A tyrosine offers its ring and hydroxyl from a helix of our target, a helix-turn-helix domain protein from Cyanophyceae. The binder is an antibody Fv. Every structure and every effect on binding here comes from computation, with nothing measured.

Target: MGYVRLKIRELAEQRGWTLKDVANRSGVNYNTVRSYVQRGALNTVDLSAVFKIAQAFEVTLEELVEVVED

Starting binder: VH: EVKLEESGGGLVQAGGSMKLSCVASGFTFSDDQANWVRQSPEKGLEWVAEILSKRDGAATHYAESVKGRFSISRDDSRSTVYLQMNNLRAEDTGIYYCTRDAIIGFRLGYYWGQGTSVTVSS VL: DIVLTQSPASLAVSPGQRATISCRPSESVLADGVNLLNWFQQKPGQPPKLLIYAGSNLDSGVPARFTGSGSGTDFSLNIHPMEEDDIAMYFCQQMANDTYTFGGGTKLEIK

This is the structural model for those sequences.
């Protein structure tokens, strides 16, 4: 069993960006970005928001999404 | 373990000033933002102020009820966030909690302190 | 500001039964597909503790008997089975705008 996460913090750290920078560059609400990196379960995401975040990082959706196995 | 400890509360007369401190320990170091939230029997839980990380320019925002009277600041060398409260009113009475977002590894945690009591007398 | 109306104000539930607490924001808390609505538990003499974030996601270490559901302007916290350890005040909070308002709270007791 596993779960899905978004590698937002990793990609931001590689670029020297804060989560606020991610929000500003992607046009996604800052608290939405924060919720996507919150510890605990992440049951659903908005695909449009995820796509905007991927575009801001200049990565594919596949590069942004990680499946974590238990 | 992340631990937040508030201090500096007590009894103060209306019109007076008080400075609260929140010391953090147990962080894996990365940028964090902090808030003050207060609680009273009459108004329940109220957000008071936020300060963003130093890398975000330590930008501040305030609840309308405290704007111009309260000032939030941070000293990262001491892992401490402050709330300077001026021109205090009876309605500022309550328990003041420090909260902090802490990035631990690549995940965000949200933590509360134990609170410090502020009583504003007339 | 977004006003969060919680109901009921108090609730008594027998151990093993289901407790349901409602939170109704005065306007939608949906932002970019995420319901920016948290649930907190506060036991007597303690600070609030995050239970649920973004409407339905359990914070780390929170038991699976806590369930958050709803969307937009209508949210519920469900506790099943109810345990004596769950006696507390419960608050919702919105993060959709920069006022970060809380609900008025629901007191949960053992029946």
């Amino acid at each position: 069993m596993g779960y899905v996460r978004l590698k937002i913090r990793e990609l931001a750290e590689q670029r020297g960006w804060t989560l606020k920078d991610v929000a500003n560059r992607s046009g996604v609400n800052y608290n939405t970005v924060r919720s996507y990196v919150q510890r605990g379960a992440l049951n659903t995401v908005d695909l449009s928001a995820v796509f905007k975040i991927a575009q801001a990082f200049e990565v594919t959706l596949e590069e942004l999404v990680e499946v974590v196995e238990d | 373990e992340v631990k937040l400890e508030e201090s500096g509360g007590g009894l103060v007369q209306a019109g007076g000033s008080m400075k609260l401190s929140c010391v953090a320990s147990g962080f894996t170091f990365s940028d964090d933002q902090a808030n003050w939230v207060r609680q009273s029997p009459e108004k329940g839980l109220e957000w008071v102020a936020e300060i963003l990380s130093k890398r975000d320019g330590a930008a501040t925002h305030y609840a309308e009820s405290v704007k111009g009277r309260f000032s939030i600041s941070r000293d990262d060398s001491r892992s401490t966030v402050y709330l300077q409260m001026n021109n205090l009113r009876a309605e500022d009475t309550g328990i003041y909690y420090c909260t902090r977002d802490a990035i631990i590894g690549f995940r965000l945690g949200y933590y509360w302190g134990q609170g410090t009591s502020v009583t504003v007398s007339s | 500001d977004i006003v969060l109306t919680q109901s009921p104000a108090s609730l008594a539930v027998s151990p093993g039964q289901r407790a349901t607490i409602s939170c109704r924001p005065s306007e939608s808390v949906l932002a970019d597909g995420v319901n920016l609505l948290n649930w907190f538990q506060q036991k007597p003499g303690q600070p609030p503790k995050l239970l649920i974030y973004a409407g339905s996601n359990l914070d780390s270490g929170v038991p699976a008997r806590f369930t958050g559901s709803g969307s937009g302007t209508d949210f519920s916290l469900n506790i099943h089975p109810m345990e004596e350890d769950d006696i507390a005040m419960y608050f919702c909070q919105q993060m959709a705008n920069d006022t970060y308002t809380f609900g008025g709270g629901t007191k949960l007791e053992i029946k």

That tyrosine is Y30, and it shares its helix with N31, T32 and R34. Target residues have no prefix, while H: and L: mark the antibody's heavy and light chains, each numbered sequentially. Each mutant is made from the best design so far and compared with it.

Problem: L:D32 in CDR-L1 rests against V28 and T32 and hydrogen-bonds to the N29 backbone. What does L:D32K do?

Solution: Computed binding goes down, and the mutant cannot be placed reliably on the target. A long, positive lysine probably fits poorly where the short aspartate made its bond.

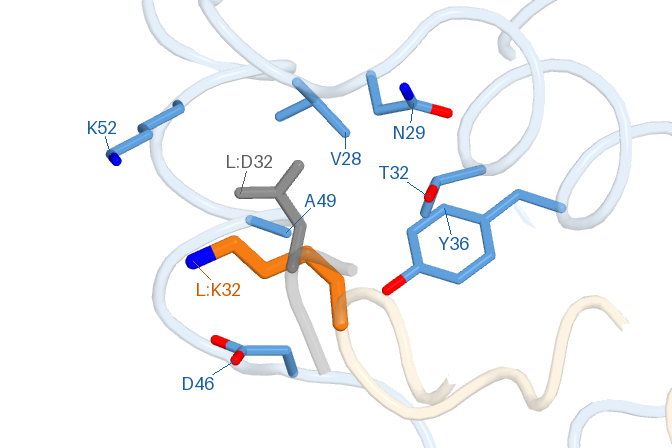
L:D32K near V28, N29 and T32, with the old side chain gray, the new one orange and target residues blue. Only one of the repeated predictions is pictured each time, with dashes for its possible hydrogen bonds; the text follows the consensus of the predictions, so the two can differ.

Problem: L:L36, also in CDR-L1, packs against N31. Can histidine take over in L:L36H?

Solution: The swap is predicted to be harmful. No dependable binding geometry emerges; perhaps a flat, polar ring cannot reproduce leucine's fit.

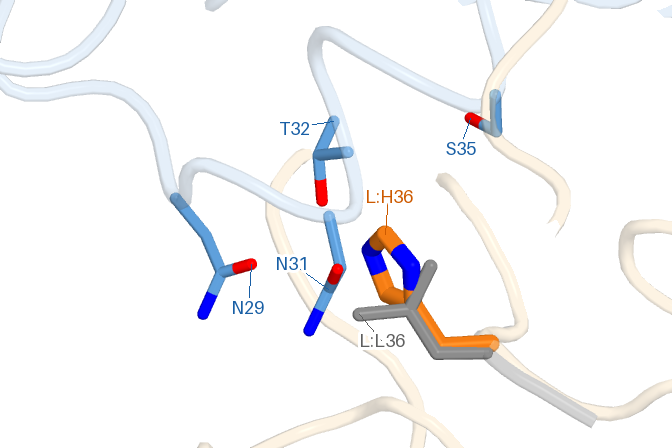
L:L36H beside N29, N31, T32 and S35.

Problem: What if the leucine against N31 becomes a flexible amide, L:L36Q?

Solution: Computed binding goes down. Glutamine only grazes N29, N31 and T32, the antibody shifts, and heavy-chain hydrogen bonds to Y30 and T18 disappear. Both replacements suggest that this position prefers nonpolar packing, even against an asparagine.

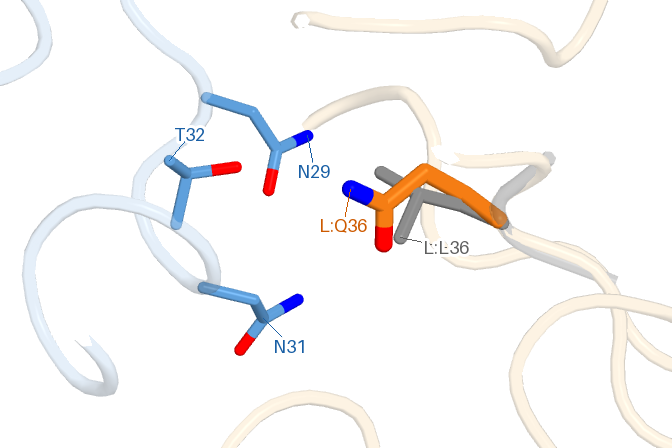
L:L36Q with N29, N31 and T32.

Problem: In CDR-H3, H:R107 bonds to the Q38 backbone and lies against R39, H:L108 packs on R34, V37 and Q38, and H:Y110 brushes Q38. How do H:R107Q, H:L108T and H:Y110K fare together with L:D32T, beside V28, N29 and T32?

Solution: Computed binding goes down sharply, leaving no trustworthy model of the complex. Disturbing both chains' contacts at once may be too much, but no single swap can be blamed.

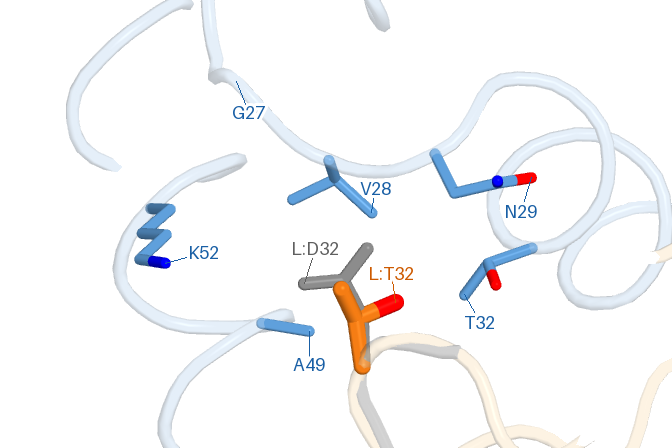
L:D32T near V28, N29 and T32.

Problem: H:S53 in CDR-H2 just reaches T18. What follows from the more rigid H:S53P?

Solution: It is predicted to be harmless, with no gain either, so serine stays. Proline makes no lasting contact and the antibody shifts. New light-chain bonds to N29 and N31 may offset contacts lost at R9 and Q38.

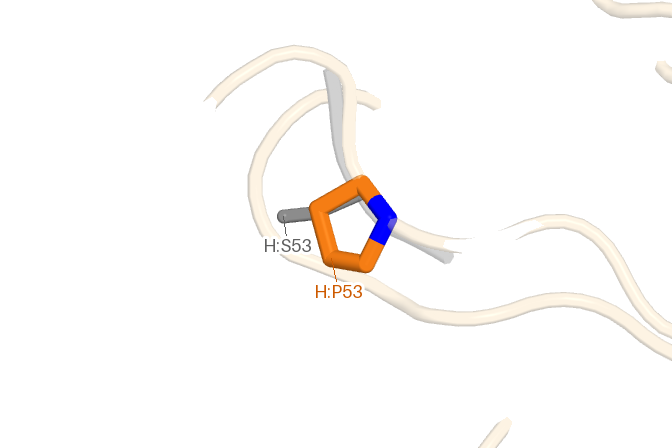
The site of H:S53P.

Problem: L:S60 in CDR-L2 skims R39. How does the larger L:S60Y compare?

Solution: Computed binding stays about level, and the swap is left behind. The tyrosine packs on R39, but L:Y53 loses its own contact there, so one ring may simply replace another.

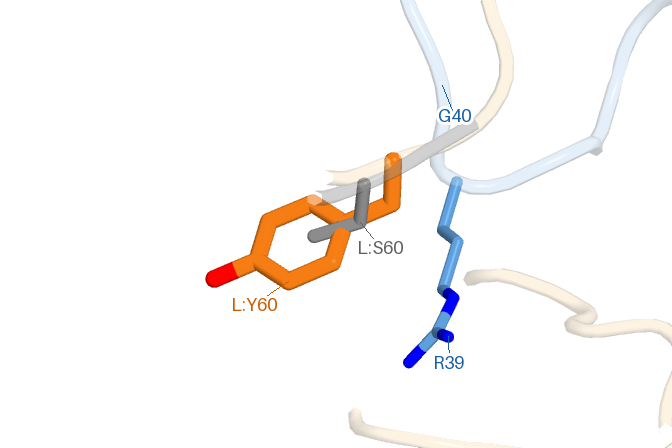
L:S60Y beside R39 and G40.

Problem: H:L108 lies against R34, V37 and Q38. What happens when it becomes small and polar in H:L108S?

Solution: The change is predicted to be harmless but is no improvement, so leucine remains. In a shifted complex, serine hydrogen-bonds to R39 and the Q38 backbone, while H:Q33 trades Y30 for R34. Polar bonds apparently compensate for lost packing.

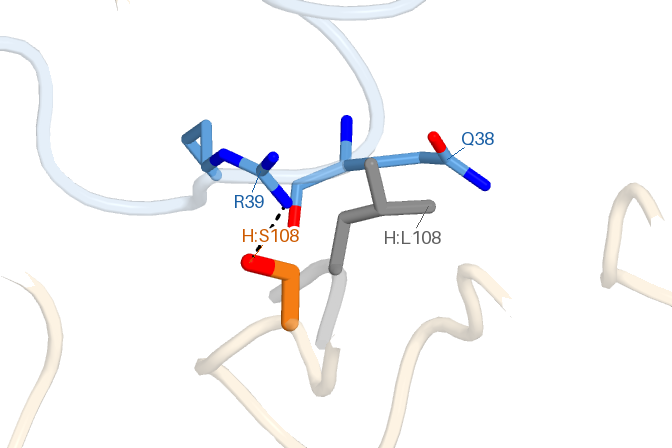
H:L108S with Q38 and R39.

Problem: H:F106 in CDR-H3 packs against R9 and E10. What does adding a hydroxyl, H:F106Y, do?

Solution: Computed binding goes up, making this the best design so far. Yet the tyrosine only brushes R39 and G40 in this model, and L:Y53 loses its bond to the Q38 backbone. These contacts do not explain the gain.

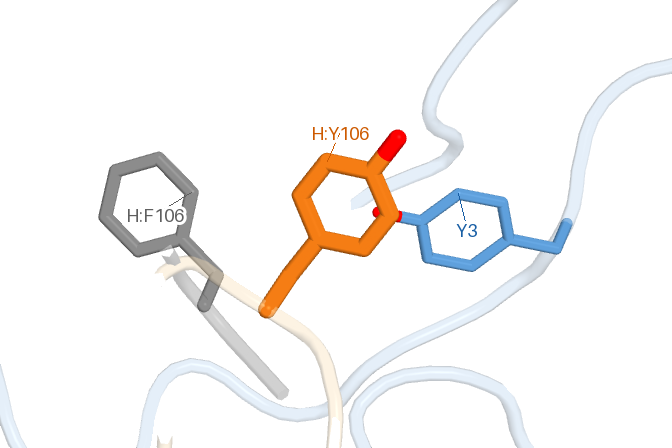
H:F106Y with the target's Y3.

Problem: H:D101 forms a salt bridge with R34, H:Y106 brushes R39 and G40, H:L108 now packs on Q38, and L:A54 has no regular contact. What comes of combining H:D101S, H:Y106H, H:L108R and L:A54V?

Solution: The set is predicted to be harmful. Arginine still packs on Q38, but the other new residues touch little or nothing. H:E50 takes over the salt bridge to R34, while CDR-L1 loses contacts with T32 and Y36. That loosening may matter, though the swaps cannot be judged separately.

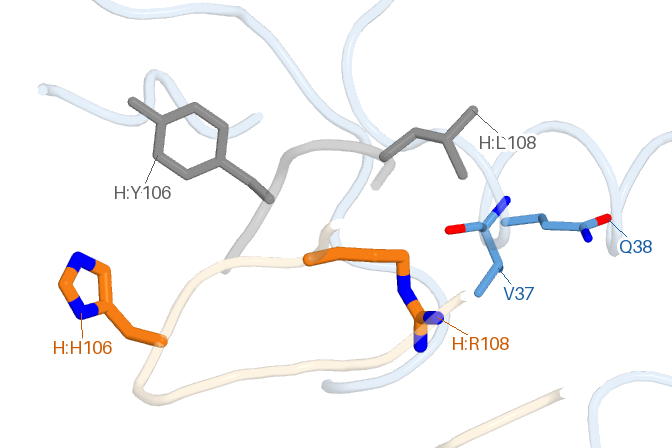
H:Y106H and H:L108R near V37 and Q38.

Problem: In the current model, H:L52 packs on Y30, H:R55 pairs with E13, H:D56 pairs with R9 and bonds to the L19 backbone, and framework residue L:Y53 rests on R39. How do H:L52M, H:R55Y, H:D56L and L:Y53N fare together?

Solution: Computed binding goes down steeply, and the antibody finds no convincing placement. Removing both CDR-H2 salt bridges is a plausible cause, although the other swaps may contribute.

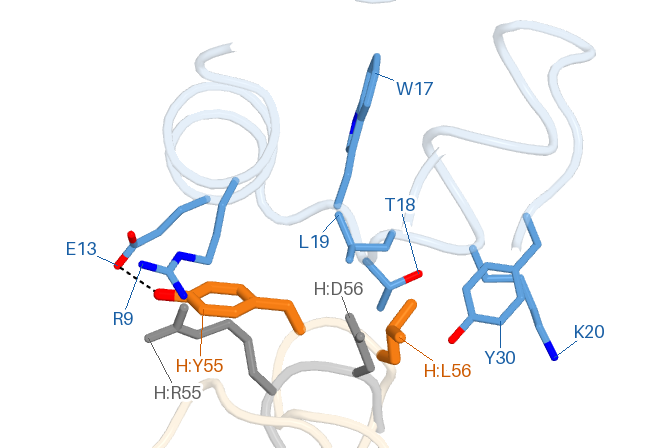
H:D56L and H:R55Y near R9, E13, T18 and L19.

Problem: H:K54 in CDR-H2 makes no consistent contact with the target. Does reversing its charge with H:K54E matter?

Solution: It is predicted to be helpful, and joins H:F106Y in the best design so far. Glutamate makes no consistent contact either, but elsewhere H:R107 bonds to the G40 backbone and H:L108 packs on R34. A more negative loop may suit a site bearing R9, K20 and R34, even from a distance.

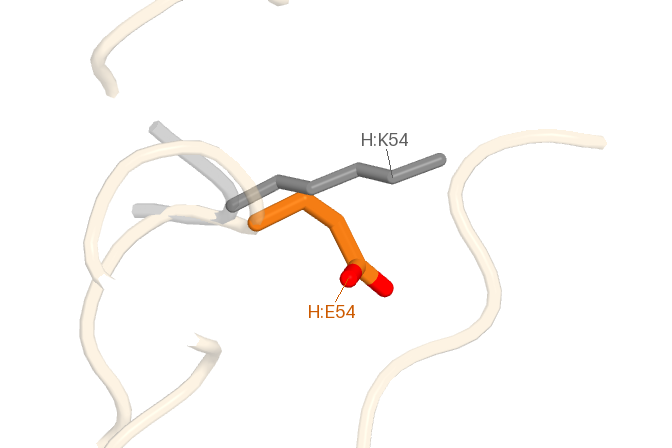
The site of H:K54E.

Problem: H:Q33 in CDR-H1 hydrogen-bonds to Y30, H:G105 has no stable contact, and H:G109 skims R39. L:M95 in CDR-L3 packs on N31 and bonds to it through its own backbone. What is the effect of H:Q33N, H:G105D, H:G109K and L:M95T?

Solution: Computed binding goes up, and all four are carried forward. The bonds to Y30 and N31 survive, while the new aspartate and lysine find no steady partners. The antibody shifts so that H:L52 and H:D56 engage Y30 and H:I103 moves from R9 to R34. Closer contact with this helix may explain the gain, which belongs to the group as a whole.

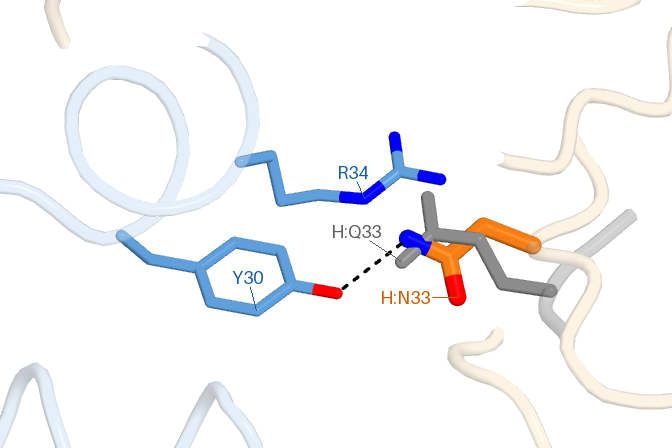
H:Q33N beside Y30 and R34.

Problem: L:Y53 now packs against Q38. What happens when L:Y53G removes its side chain?

Solution: Computed binding hardly moves, and tyrosine is retained. Glycine loses the contact, which suggests that this packing contributes little.

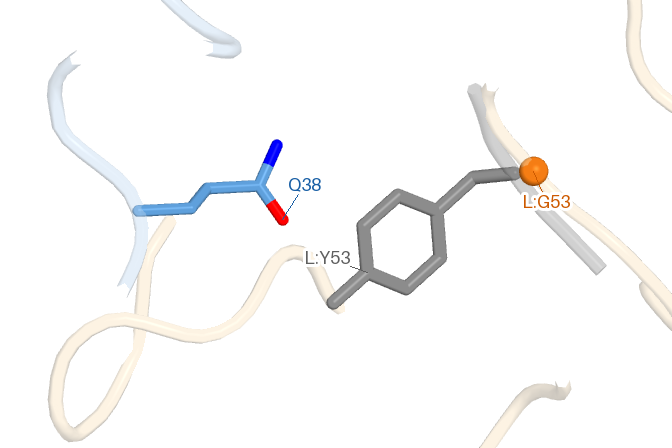
L:Y53G beside Q38.

Problem: H:D56 now hydrogen-bonds to Y30. How does an aromatic ring, H:D56F, serve there?

Solution: This single swap is predicted to be very harmful. Phenylalanine packs on K20 but cannot make the hydrogen bond. H:L52 also leaves Y30, and H:I103 leaves R34 and Q38, so the short aspartate probably helps hold that arrangement together.

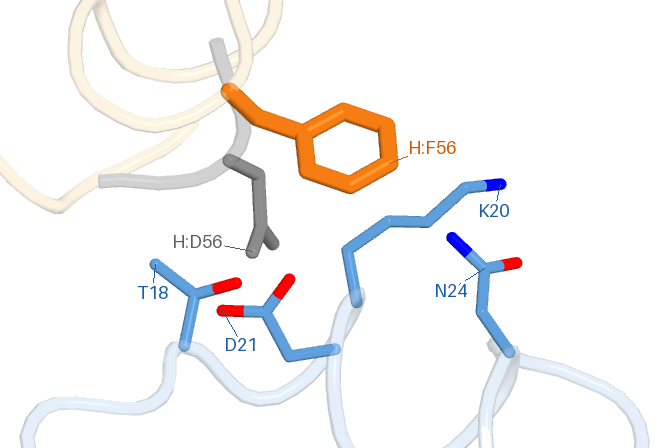
H:D56F near T18, K20, D21 and N24.

Problem: H:D56 bonds to Y30, H:D105 has no steady partner, H:L108 grazes Q38, and L:G33 brushes Y36, T44 and D46. What do H:D56E, H:D105P, H:L108F and L:G33S do together?

Solution: Computed binding goes down a long way. Glutamate pairs with R9 and bonds to the L19 backbone, phenylalanine packs on Q38, and serine meets D46. However, the bond from position H:56 to Y30 is gone, as is packing on Y30 and R34. The loss resembles that with H:D56F, hinting that charge alone is not enough, though the other swaps cloud the comparison.

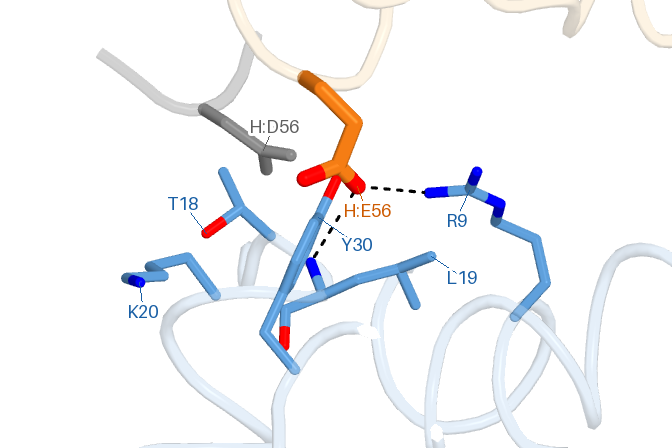
H:D56E among R9, T18, L19, K20 and Y30.

Problem: H:R55 sits near the like-charged R9, and H:I103 packs on R34, V37 and Q38. H:Y106 now lies on R5 and bonds to E10 and the R39 backbone, while the L:T95 backbone bonds to N31. What results from H:R55Y, H:I103D, H:Y106E and L:T95S?

Solution: Together they are predicted to be strongly harmful. The new tyrosine packs on R9 and serine keeps the N31 bond, but both acids hardly reach the target. The antibody shifts, breaking a salt bridge between H:D31 and R9. Lost CDR-H3 packing is a likely, though unisolated, cause.

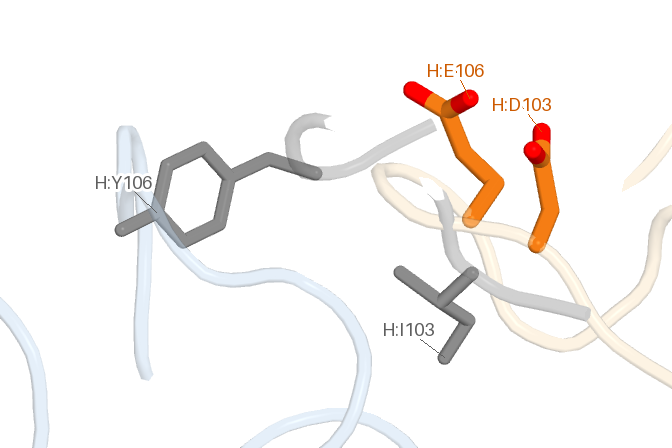
The sites of H:Y106E and H:I103D.

The best design overall carries H:Q33N, H:K54E, H:G105D, H:F106Y, H:G109K and L:M95T. Its computed binding is far better than the starting antibody's, and its modelled interface is moderately confident.

Final binder: VH: EVKLEESGGGLVQAGGSMKLSCVASGFTFSDDNANWVRQSPEKGLEWVAEILSERDGAATHYAESVKGRFSISRDDSRSTVYLQMNNLRAEDTGIYYCTRDAIIDYRLKYYWGQGTSVTVSS VL: DIVLTQSPASLAVSPGQRATISCRPSESVLADGVNLLNWFQQKPGQPPKLLIYAGSNLDSGVPARFTGSGSGTDFSLNIHPMEEDDIAMYFCQQTANDTYTFGGGTKLEIK

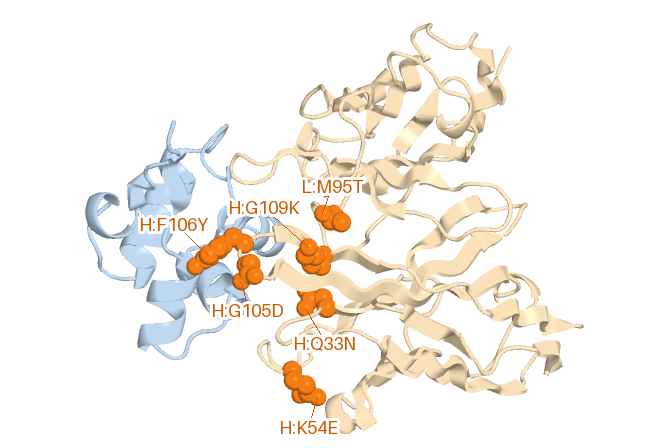
The whole final complex, with the target pale blue, the binder pale orange and side chains that differ from the start as orange spheres.

The predictions favor a binder that holds the helix around Y30 with both chains. On the heavy side, short polar residues, H:N33 and H:D56, bond to Y30 while H:L52 packs against it. Acids at H:31 and H:101 pair with R9 and R34, and H:I103 supplies nonpolar packing along R34, V37 and Q38. Tyrosine is preferred to phenylalanine at H:106, and glutamate to lysine at H:54.

On the light side, the models favor aspartate at L:32 beside N29 and T32, leucine at L:36 against N31, and CDR-L3 hydrogen bonds to N29 and N31. Positions H:53, H:108, L:53 and L:60 each tolerate the single swap tried, without benefit. The predictions argue against lysine at L:32, polar replacements at L:36 and a bulky hydrophobe at H:56, and, less certainly, against trading CDR-H3 packing for extra acids.